# Nanobody variants against a lipocalin-like protein from Daejeonella

Target, a lipocalin-like domain-containing protein (possibly a single domain): MKSIIITLFISLTGTLSTFAQCEENAMLNTSKTNLADPSGEPIGVKDERTVLRFSKTAIMLNIDGVDRGELKIVSQSCNWTVPYKEGKSVIKAKLNDWDYTLTIEGKEGRVNLHVVKNESDDSILSMTVDKFEKMN

Starting nanobody, numbered sequentially along the chain: QVQLQESGGGLVQAGGSLRLSCAVSGIIFSEYDMYWYRQAPGKQRELVAIIFNNGSTNYADSAKGRFTISRDNTKNTVYLQMDNLKPEDTAVYYCNAKLFSSSYWGQGTQVTVSS

Computed backbone of the complex, before any changes:
């Protein structure tokens, strides 16, 4: 009796958190963009303010106060045990002729964003997230 | 229509110098970070140098101290000055313009360094 309740609680908690966060409007801010080659070797760091505004179907991209477009979400998966703090999202999106994979991972008190533009792009963007939170 | 056109490649003796140029049209050039890559036969394409839109630069270890990237936003052109060339620098050199929202490639220019 008691063991079954504990098992069900763990499963339900994980599932509910994933669905709720994926459907919420949210904002993510970064202040440095680290660039790496496809093997993960660092190639540069750029100081720039990136703001991503998430909705159910799109991501609005702003860099240094300039709107850079709307990424249309093609698919996504979310698994957050603590909303906006611990878990992982993988988002496939499109802007113009480019495909993007955005990976947001919260672990050990930090949130990181990785972005790959097209599968054959020879650079990977990695950013420590300054803020990741629900928007009204 | 976005176009990137490299020039300045050719055959040069070891120890010599070349200056590559990449003329860009169809974008707001001053907003883009500019990259030089190279690819030798049978090898993976590798980064050589970056010049960011704010003017700061990064170099691969193989290029440090020998190559200089620069840009002229009034001419929509990025340059790669290559000094003290070695046979190992033989490759097709590509320029690339990147912004978070876009990435454009040139067709490349051949650099051949003879010993």
């Amino acid at each position: 009796m008691k063991s079954i309740i504990i098992t069900l609680f763990i499963s339900l908690t994980g599932t509910l958190s994933t669905f709720a966060q994926c459907e919420e409007n949210a904002m993510l801010n970064t202040s440095k963009t680290n660039l790496a080659d496809p093997s993960g070797e660092p190639i540069g760091v750029k100081d720039e303010r990136t703001v991503l505004r998430f909705s159910k179907t799109a991501i609005m991209l702003n860099i240094d106060g300039v709107d850079r477009g709307e990424l249309k979400i093609v698919s996504q998966s979310c698994n957050w045990t603590v909303p906006y703090k611990e878990g992982k999202s993988v988002i496939k999106a499109k802007l113009n002729d480019w495909d993007y994979t955005l990976t947001i991972e919260g672990k050990e008190g930090r949130v990181n964003l990785h972005v790959v533009k097209n599968e054959s792009d020879d650079s990977i963007l990695s950013m420590t997230v300054d803020k990741f939170e629900k928007m009204n | 229509q976005v176009q990137l056109q490299e020039s300045g490649g050719g055959l040069v003796q070891a120890g010599g110098s070349l200056r590559l140029s990449c003329a860009v049209s169809g974008i707001i050039f001053s907003e883009y970070d500019m990259y030089w890559y190279r690819q030798a036969p049978g090898k993976q394409r590798e980064l050589v140098a970056i010049i960011f839109n704010n003017g700061s630069t990064n170099y691969a270890d193989s290029a440090k101290g020998r190559f200089t990237i620069s840009r002229d936003n009034t001419k929509n052109t990025v340059y790669l000055q290559m000094d003290n060339l070695k046979p190992e620098d033989t490759a097709v050199y590509y320029c690339n313009a990147k912004l978070f929202s876009s990435s454009y490639w040139g067709q490349g220019t051949q650099v051949t360094v003879s010993s």

All structures and binding outcomes were computed, and none was measured.

## CDR3 and neighbouring loops

Mutating nanobody serine 103 to asparagine ranked higher. The serine had only grazed target Trp98 and Lys117, whereas the longer amide packed against target Asp122 and hydrogen-bonded to it. That bond plausibly outweighed the loss of nanobody Lys98's salt bridge to the same aspartate. This variant became the current lead.

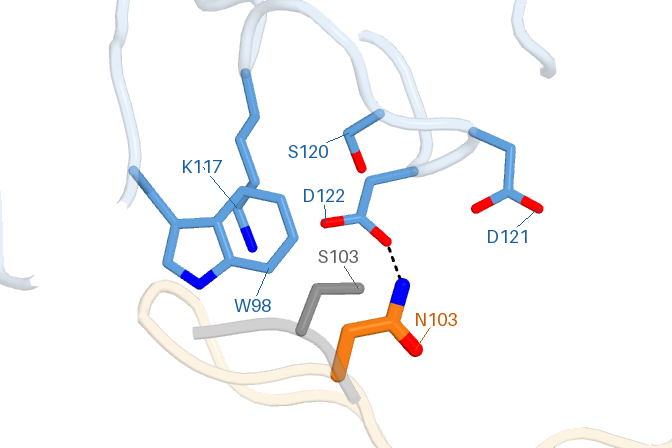
Serine 103 to asparagine near target Trp98, Lys117 and Asp122, with the old side chain gray, the new one orange and target residues blue. Throughout, dashed lines are the polar contacts of just the one model drawn; a bond that most other predictions lack is treated as absent in the text.

Changing phenylalanine 100 to glutamine in CDR3 ranked far lower than the current lead. The ring had lain against target Leu61, Leu71, Leu95, Tyr100 and Val115, with backbone hydrogen bonds to Tyr100 and Lys117. Glutamine lost these and rested on target Ile63 and Arg68, suggesting that a polar amide suited the hydrophobic patch poorly.

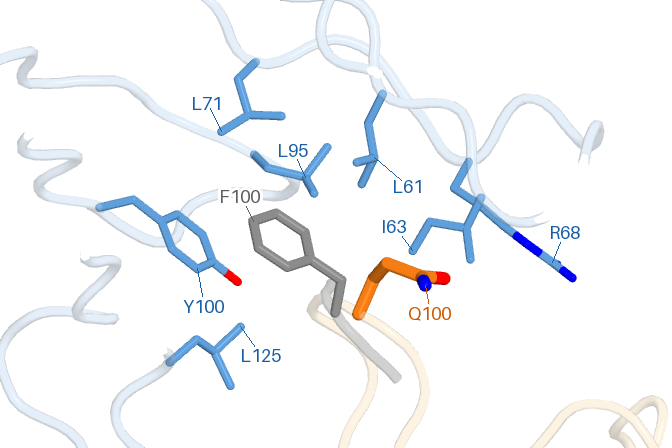
Phenylalanine 100 to glutamine, with target Leu61, Ile63, Arg68 and Tyr100.

A variant combining glutamate 31 to serine, asparagine 53 to glutamine and phenylalanine 100 to tyrosine was far less likely to bind, by the model. No reliable pose emerged. The original residues had supplied, respectively, a salt bridge to target Arg68, a hydrogen bond to target Lys46 and hydrophobic packing, so any of the mutations could have contributed.

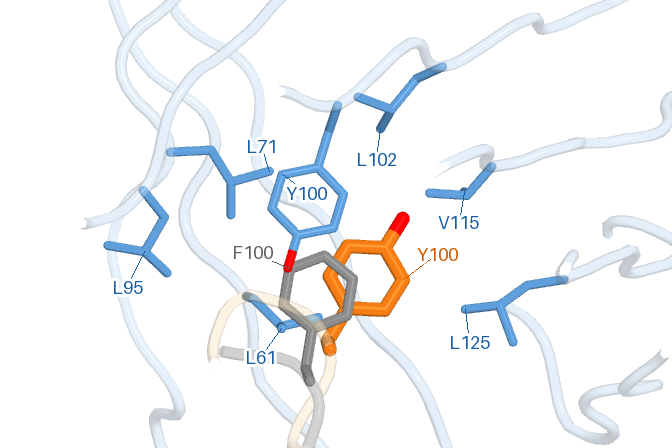
Phenylalanine 100 to tyrosine, with target Leu61, Leu71, Leu95 and Val115.

Glutamate 31 to aspartate, isoleucine 50 to valine and phenylalanine 100 to glutamine together ranked worse. Nanobody Asp31 kept the salt bridge to target Arg68, and Val50, like the isoleucine, only brushed target Ile43. Nanobody Gln100 retained the backbone bonds this time but packed only against target Leu61 and Ile63, perhaps explaining a milder setback than glutamine alone had caused.

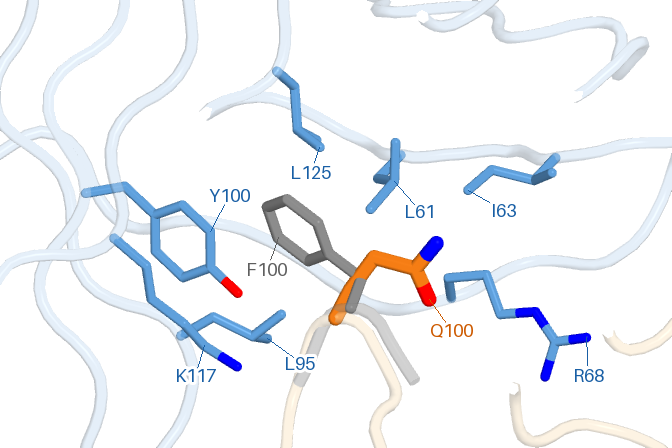
Phenylalanine 100 to glutamine, with target Leu61, Ile63, Tyr100 and Lys117.

The predicted effect of serine 102 to aspartate was strongly negative. The serine had lightly touched target Lys117, but aspartate made no lasting contact. Nearby, nanobody Phe100 lost its packing on target Leu71 and Val115 and its backbone bond to target Tyr100, so the charge may have unsettled CDR3.

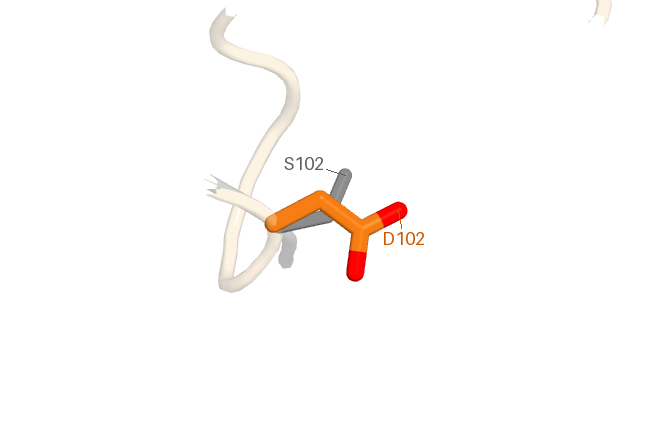
Serine 102 to aspartate, with no target residue close enough to be drawn.

Serine 101 to isoleucine ranked far worse. The serine had sat against target Leu95, and the variant could not be placed with confidence. Although isoleucine often pairs well with leucine, its branched bulk may not have fitted here.

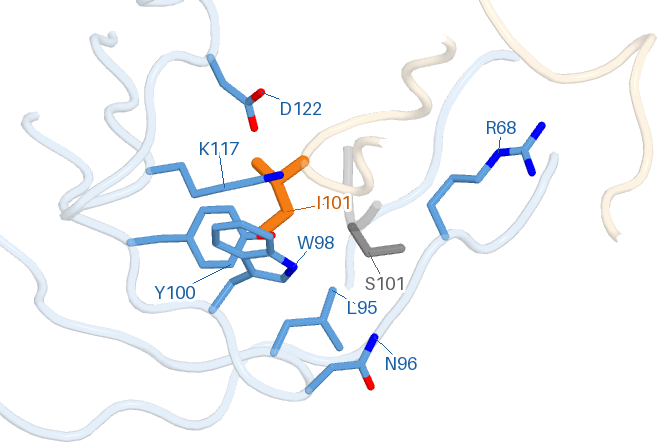
Serine 101 to isoleucine, overlaid on the earlier design's pose beside target Leu95, Asn96 and Trp98.

Together, phenylalanine 52 to leucine, leucine 99 to isoleucine and phenylalanine 100 to tyrosine were expected to reduce affinity sharply. Nanobody Phe52 had covered target Leu35, Val45 and Lys46, while Leu99 had leaned on target Arg68. These seemingly conservative mutations left no dependable pose, and their effects could not be separated.

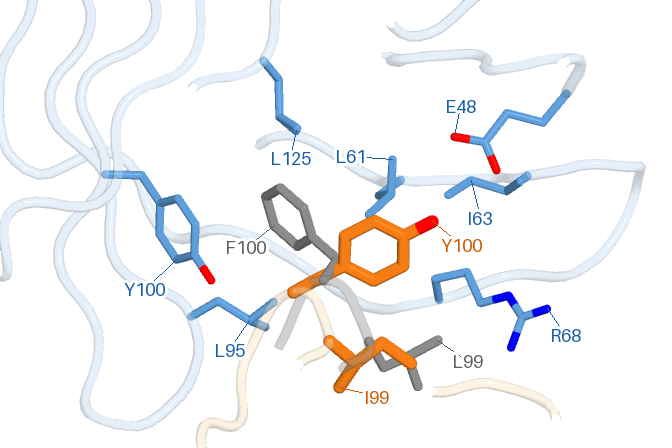
Phenylalanine 100 to tyrosine and leucine 99 to isoleucine, with target Leu61, Ile63 and Arg68.

On its own, phenylalanine 100 to tyrosine ranked lower. The new side chain left the hydrophobic contacts of phenylalanine, packing on target Ile63 and Arg68 and hydrogen-bonding to the latter. Nanobody Asn53 also lost its bond to target Lys46. The added hydroxyl probably favored a polar partner over burial.

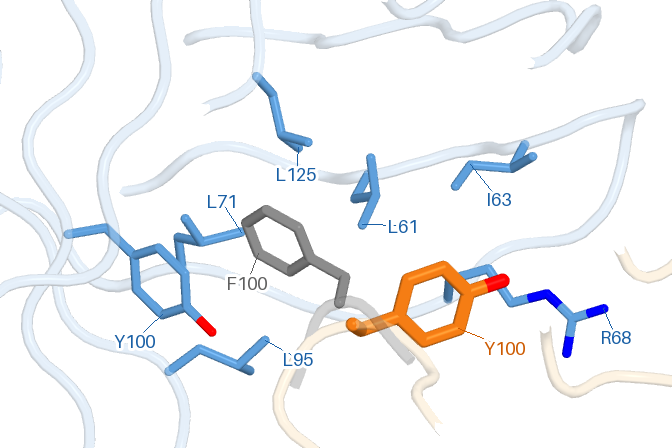
Phenylalanine 100 to tyrosine, with target Leu61, Ile63, Arg68 and Leu95.

## CDR2 and CDR3

Serine 56 to glycine in CDR2 was expected to enhance affinity. Neither residue touched the target consistently, and nanobody Asn103 lost its packing on target Asp122, so the contacts did not explain the gain. Glycine may have eased the loop's turn. The variant became the current lead, retaining Asn103.

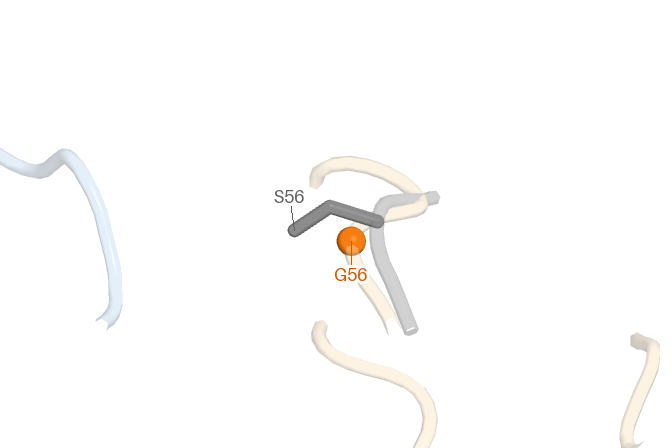
Serine 56 to glycine, with no target residue near enough to be shown.

Combining leucine 99 to valine, phenylalanine 100 to threonine and asparagine 103 to histidine ranked far below this lead. The replaced residues had engaged target Arg68, the hydrophobic patch, and Trp98 and Asp122, respectively. With the pose now uncertain, no single mutation could be blamed.

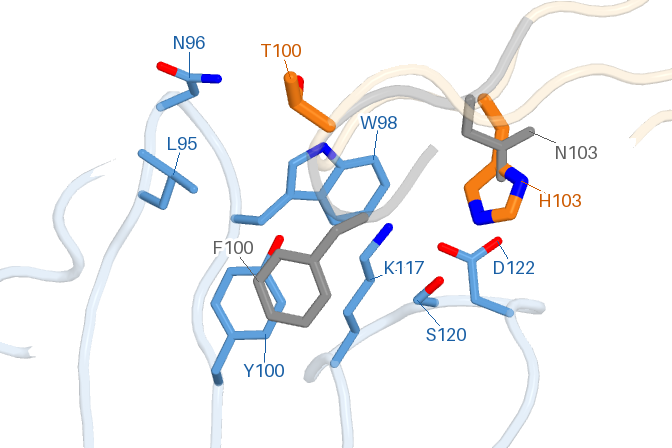
Phenylalanine 100 to threonine and asparagine 103 to histidine, superimposed on the earlier pose near target Leu95, Tyr100 and Asp122.

With serine 102 to tryptophan, the model found binding much less likely. Slight contacts with target Trp98 and Lys117 gave way to a glancing one with Asn96, and nanobody Phe100 lost its backbone bonds to target Tyr100 and Lys117. The large ring apparently displaced its neighbours while gaining little itself.

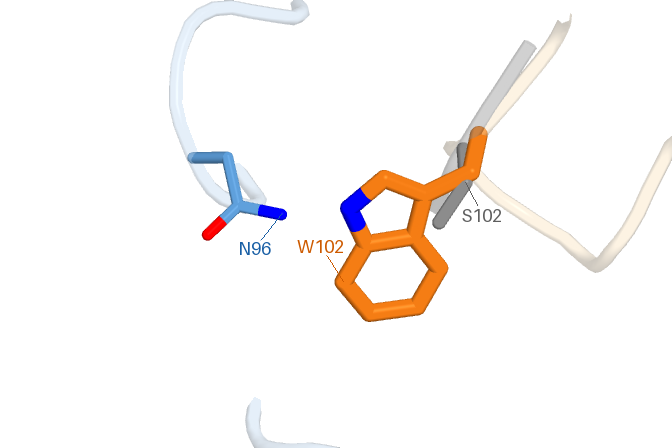
Serine 102 to tryptophan, with target Asn96.

Phenylalanine 52 to asparagine in CDR2 ranked much lower, and its placement was unreliable. A small polar amide presumably could not replace the ring's broad nonpolar contact with Leu35, Val45 and Lys46 on the target's strands.

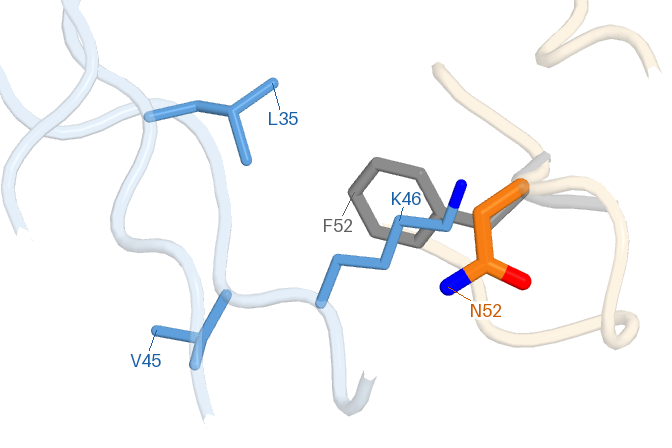
Phenylalanine 52 to asparagine, laid onto the earlier pose beside target Leu35, Val45 and Lys46.

Asparagine 53 to valine also had a large negative predicted effect, with no well-defined pose. The asparagine had hydrogen-bonded to target Lys46. Valine's hydrocarbon side chain cannot accept such a bond, which may account for the decline.

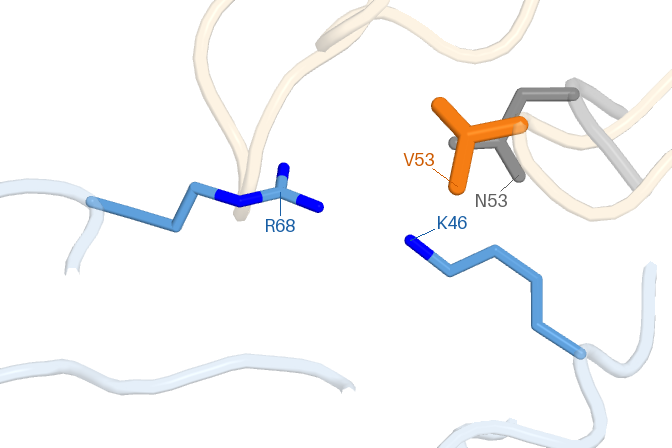
Asparagine 53 to valine, with target Lys46 and Arg68.

A variant carrying tyrosine 35 to glutamine, phenylalanine 52 to tyrosine and phenylalanine 100 to glutamine ranked far worse. Nanobody Tyr35 had only skimmed target Leu35 and Ser123, but both phenylalanines had made extensive nonpolar contacts. No trustworthy pose was obtained, possibly because both sites had become more polar.

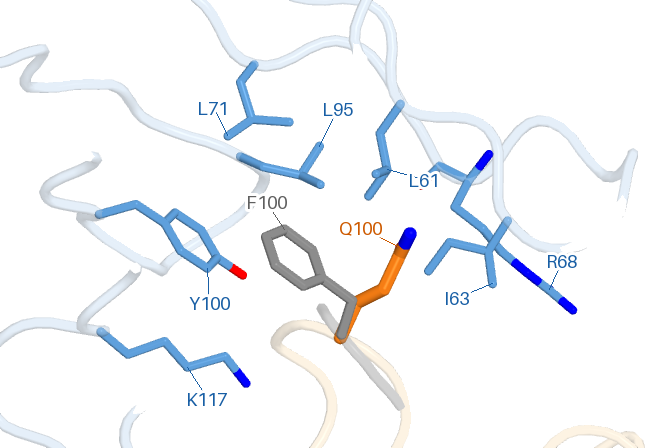
Phenylalanine 100 to glutamine, placed on the earlier pose among target Leu61, Leu71, Leu95 and Tyr100.

## The loops around target Asp122 and Arg68

Lysine 98 to tyrosine, at the base of CDR3, was expected to reduce affinity greatly. Both residues packed on target Asp122, but nanobody Ser101 lost a backbone bond to target Trp98. Removing a positive charge beside the aspartate may have mattered, although the current lead had no salt bridge there.

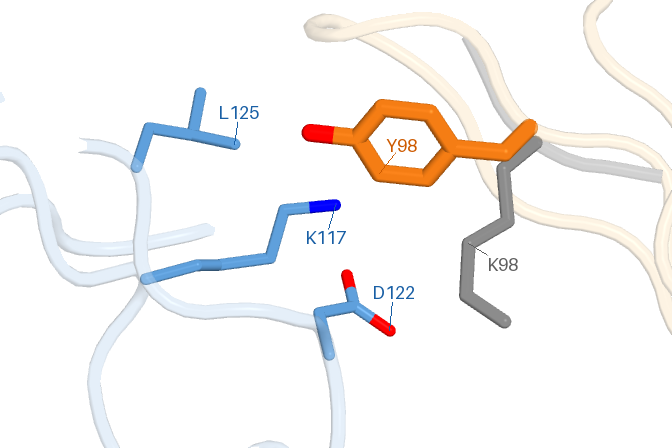
Lysine 98 to tyrosine, with target Lys117, Asp122 and Leu125.

Glycine 55 to leucine, phenylalanine 100 to valine and serine 102 to asparagine together ranked better. Position 55 made no stable target contact before or after, nor did the new Asn102. Valine gave up phenylalanine's backbone bonds and most of its packing, touching only target Leu61 and Arg68.

Meanwhile, nanobody Ser101 gained a hydrogen bond to target Asn96 and moved its backbone bond from target Trp98 to Lys117. Lower-ranking variants had formed these bonds too, so they did not explain the gain, and no mutation could be credited alone. The whole set entered the current lead.

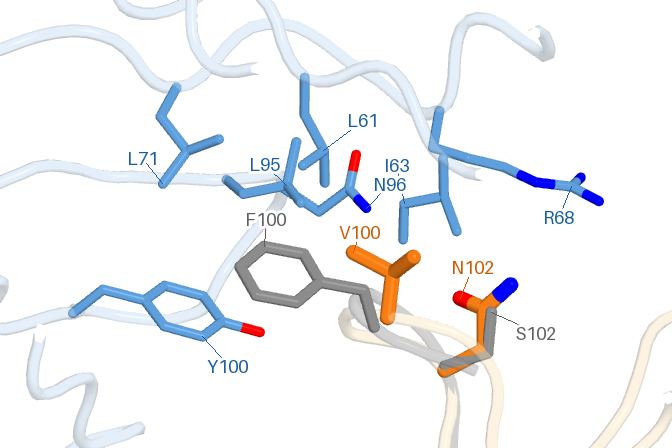
Phenylalanine 100 to valine and serine 102 to asparagine, with target Leu61, Arg68, Leu95 and Asn96.

Glutamate 31 to aspartate in CDR1 ranked lower than that lead. The salt bridge to target Arg68 survived, and aspartate also packed against the arginine, but nanobody Val100 lost contact with it. The shorter acid may have held the arginine less conveniently for CDR3.

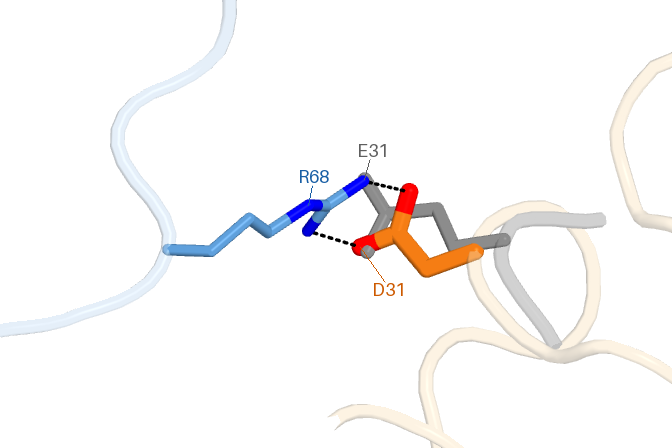
Glutamate 31 to aspartate, with target Arg68.

## The whole interface

The best design carried Leu55, Gly56, Val100, Asn102 and Asn103. It ranked far higher than the starting nanobody, and its interface was predicted with confidence.

Final sequence: QVQLQESGGGLVQAGGSLRLSCAVSGIIFSEYDMYWYRQAPGKQRELVAIIFNNLGTNYADSAKGRFTISRDNTKNTVYLQMDNLKPEDTAVYYCNAKLVSNNYWGQGTQVTVSS

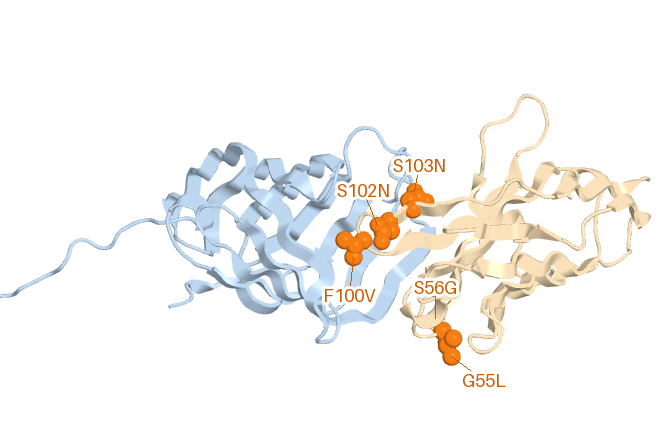
The final complex, with the target pale blue, the nanobody pale orange and side chains differing from the start as orange spheres.

Along the target strand bearing Lys46, the predictions favored an aromatic nanobody Phe52 over target Leu35 and Val45, with nanobody Asn53 hydrogen-bonded to the lysine. Nanobody Asp33 added a salt bridge to that lysine, and nanobody Leu47, Asn54 and Asn58 contacted the same stretch, though none of these was varied. For target Arg68, the predictions preferred the longer acid, glutamate, at nanobody position 31, with Leu99 packed alongside.

In CDR3, they favored a nonpolar residue at position 100 facing target Leu61: phenylalanine, or valine with its accompanying mutations. They also favored a small Ser101 beside target Leu95 and Asn96, and Lys98 and Asn103 near target Asp122. By the same predictions, designs should avoid polar replacements at nanobody positions 52 and 100, branched hydrophobic residues at 53 and 101, loss of the lysine at 98, and an acid or bulky ring at 102.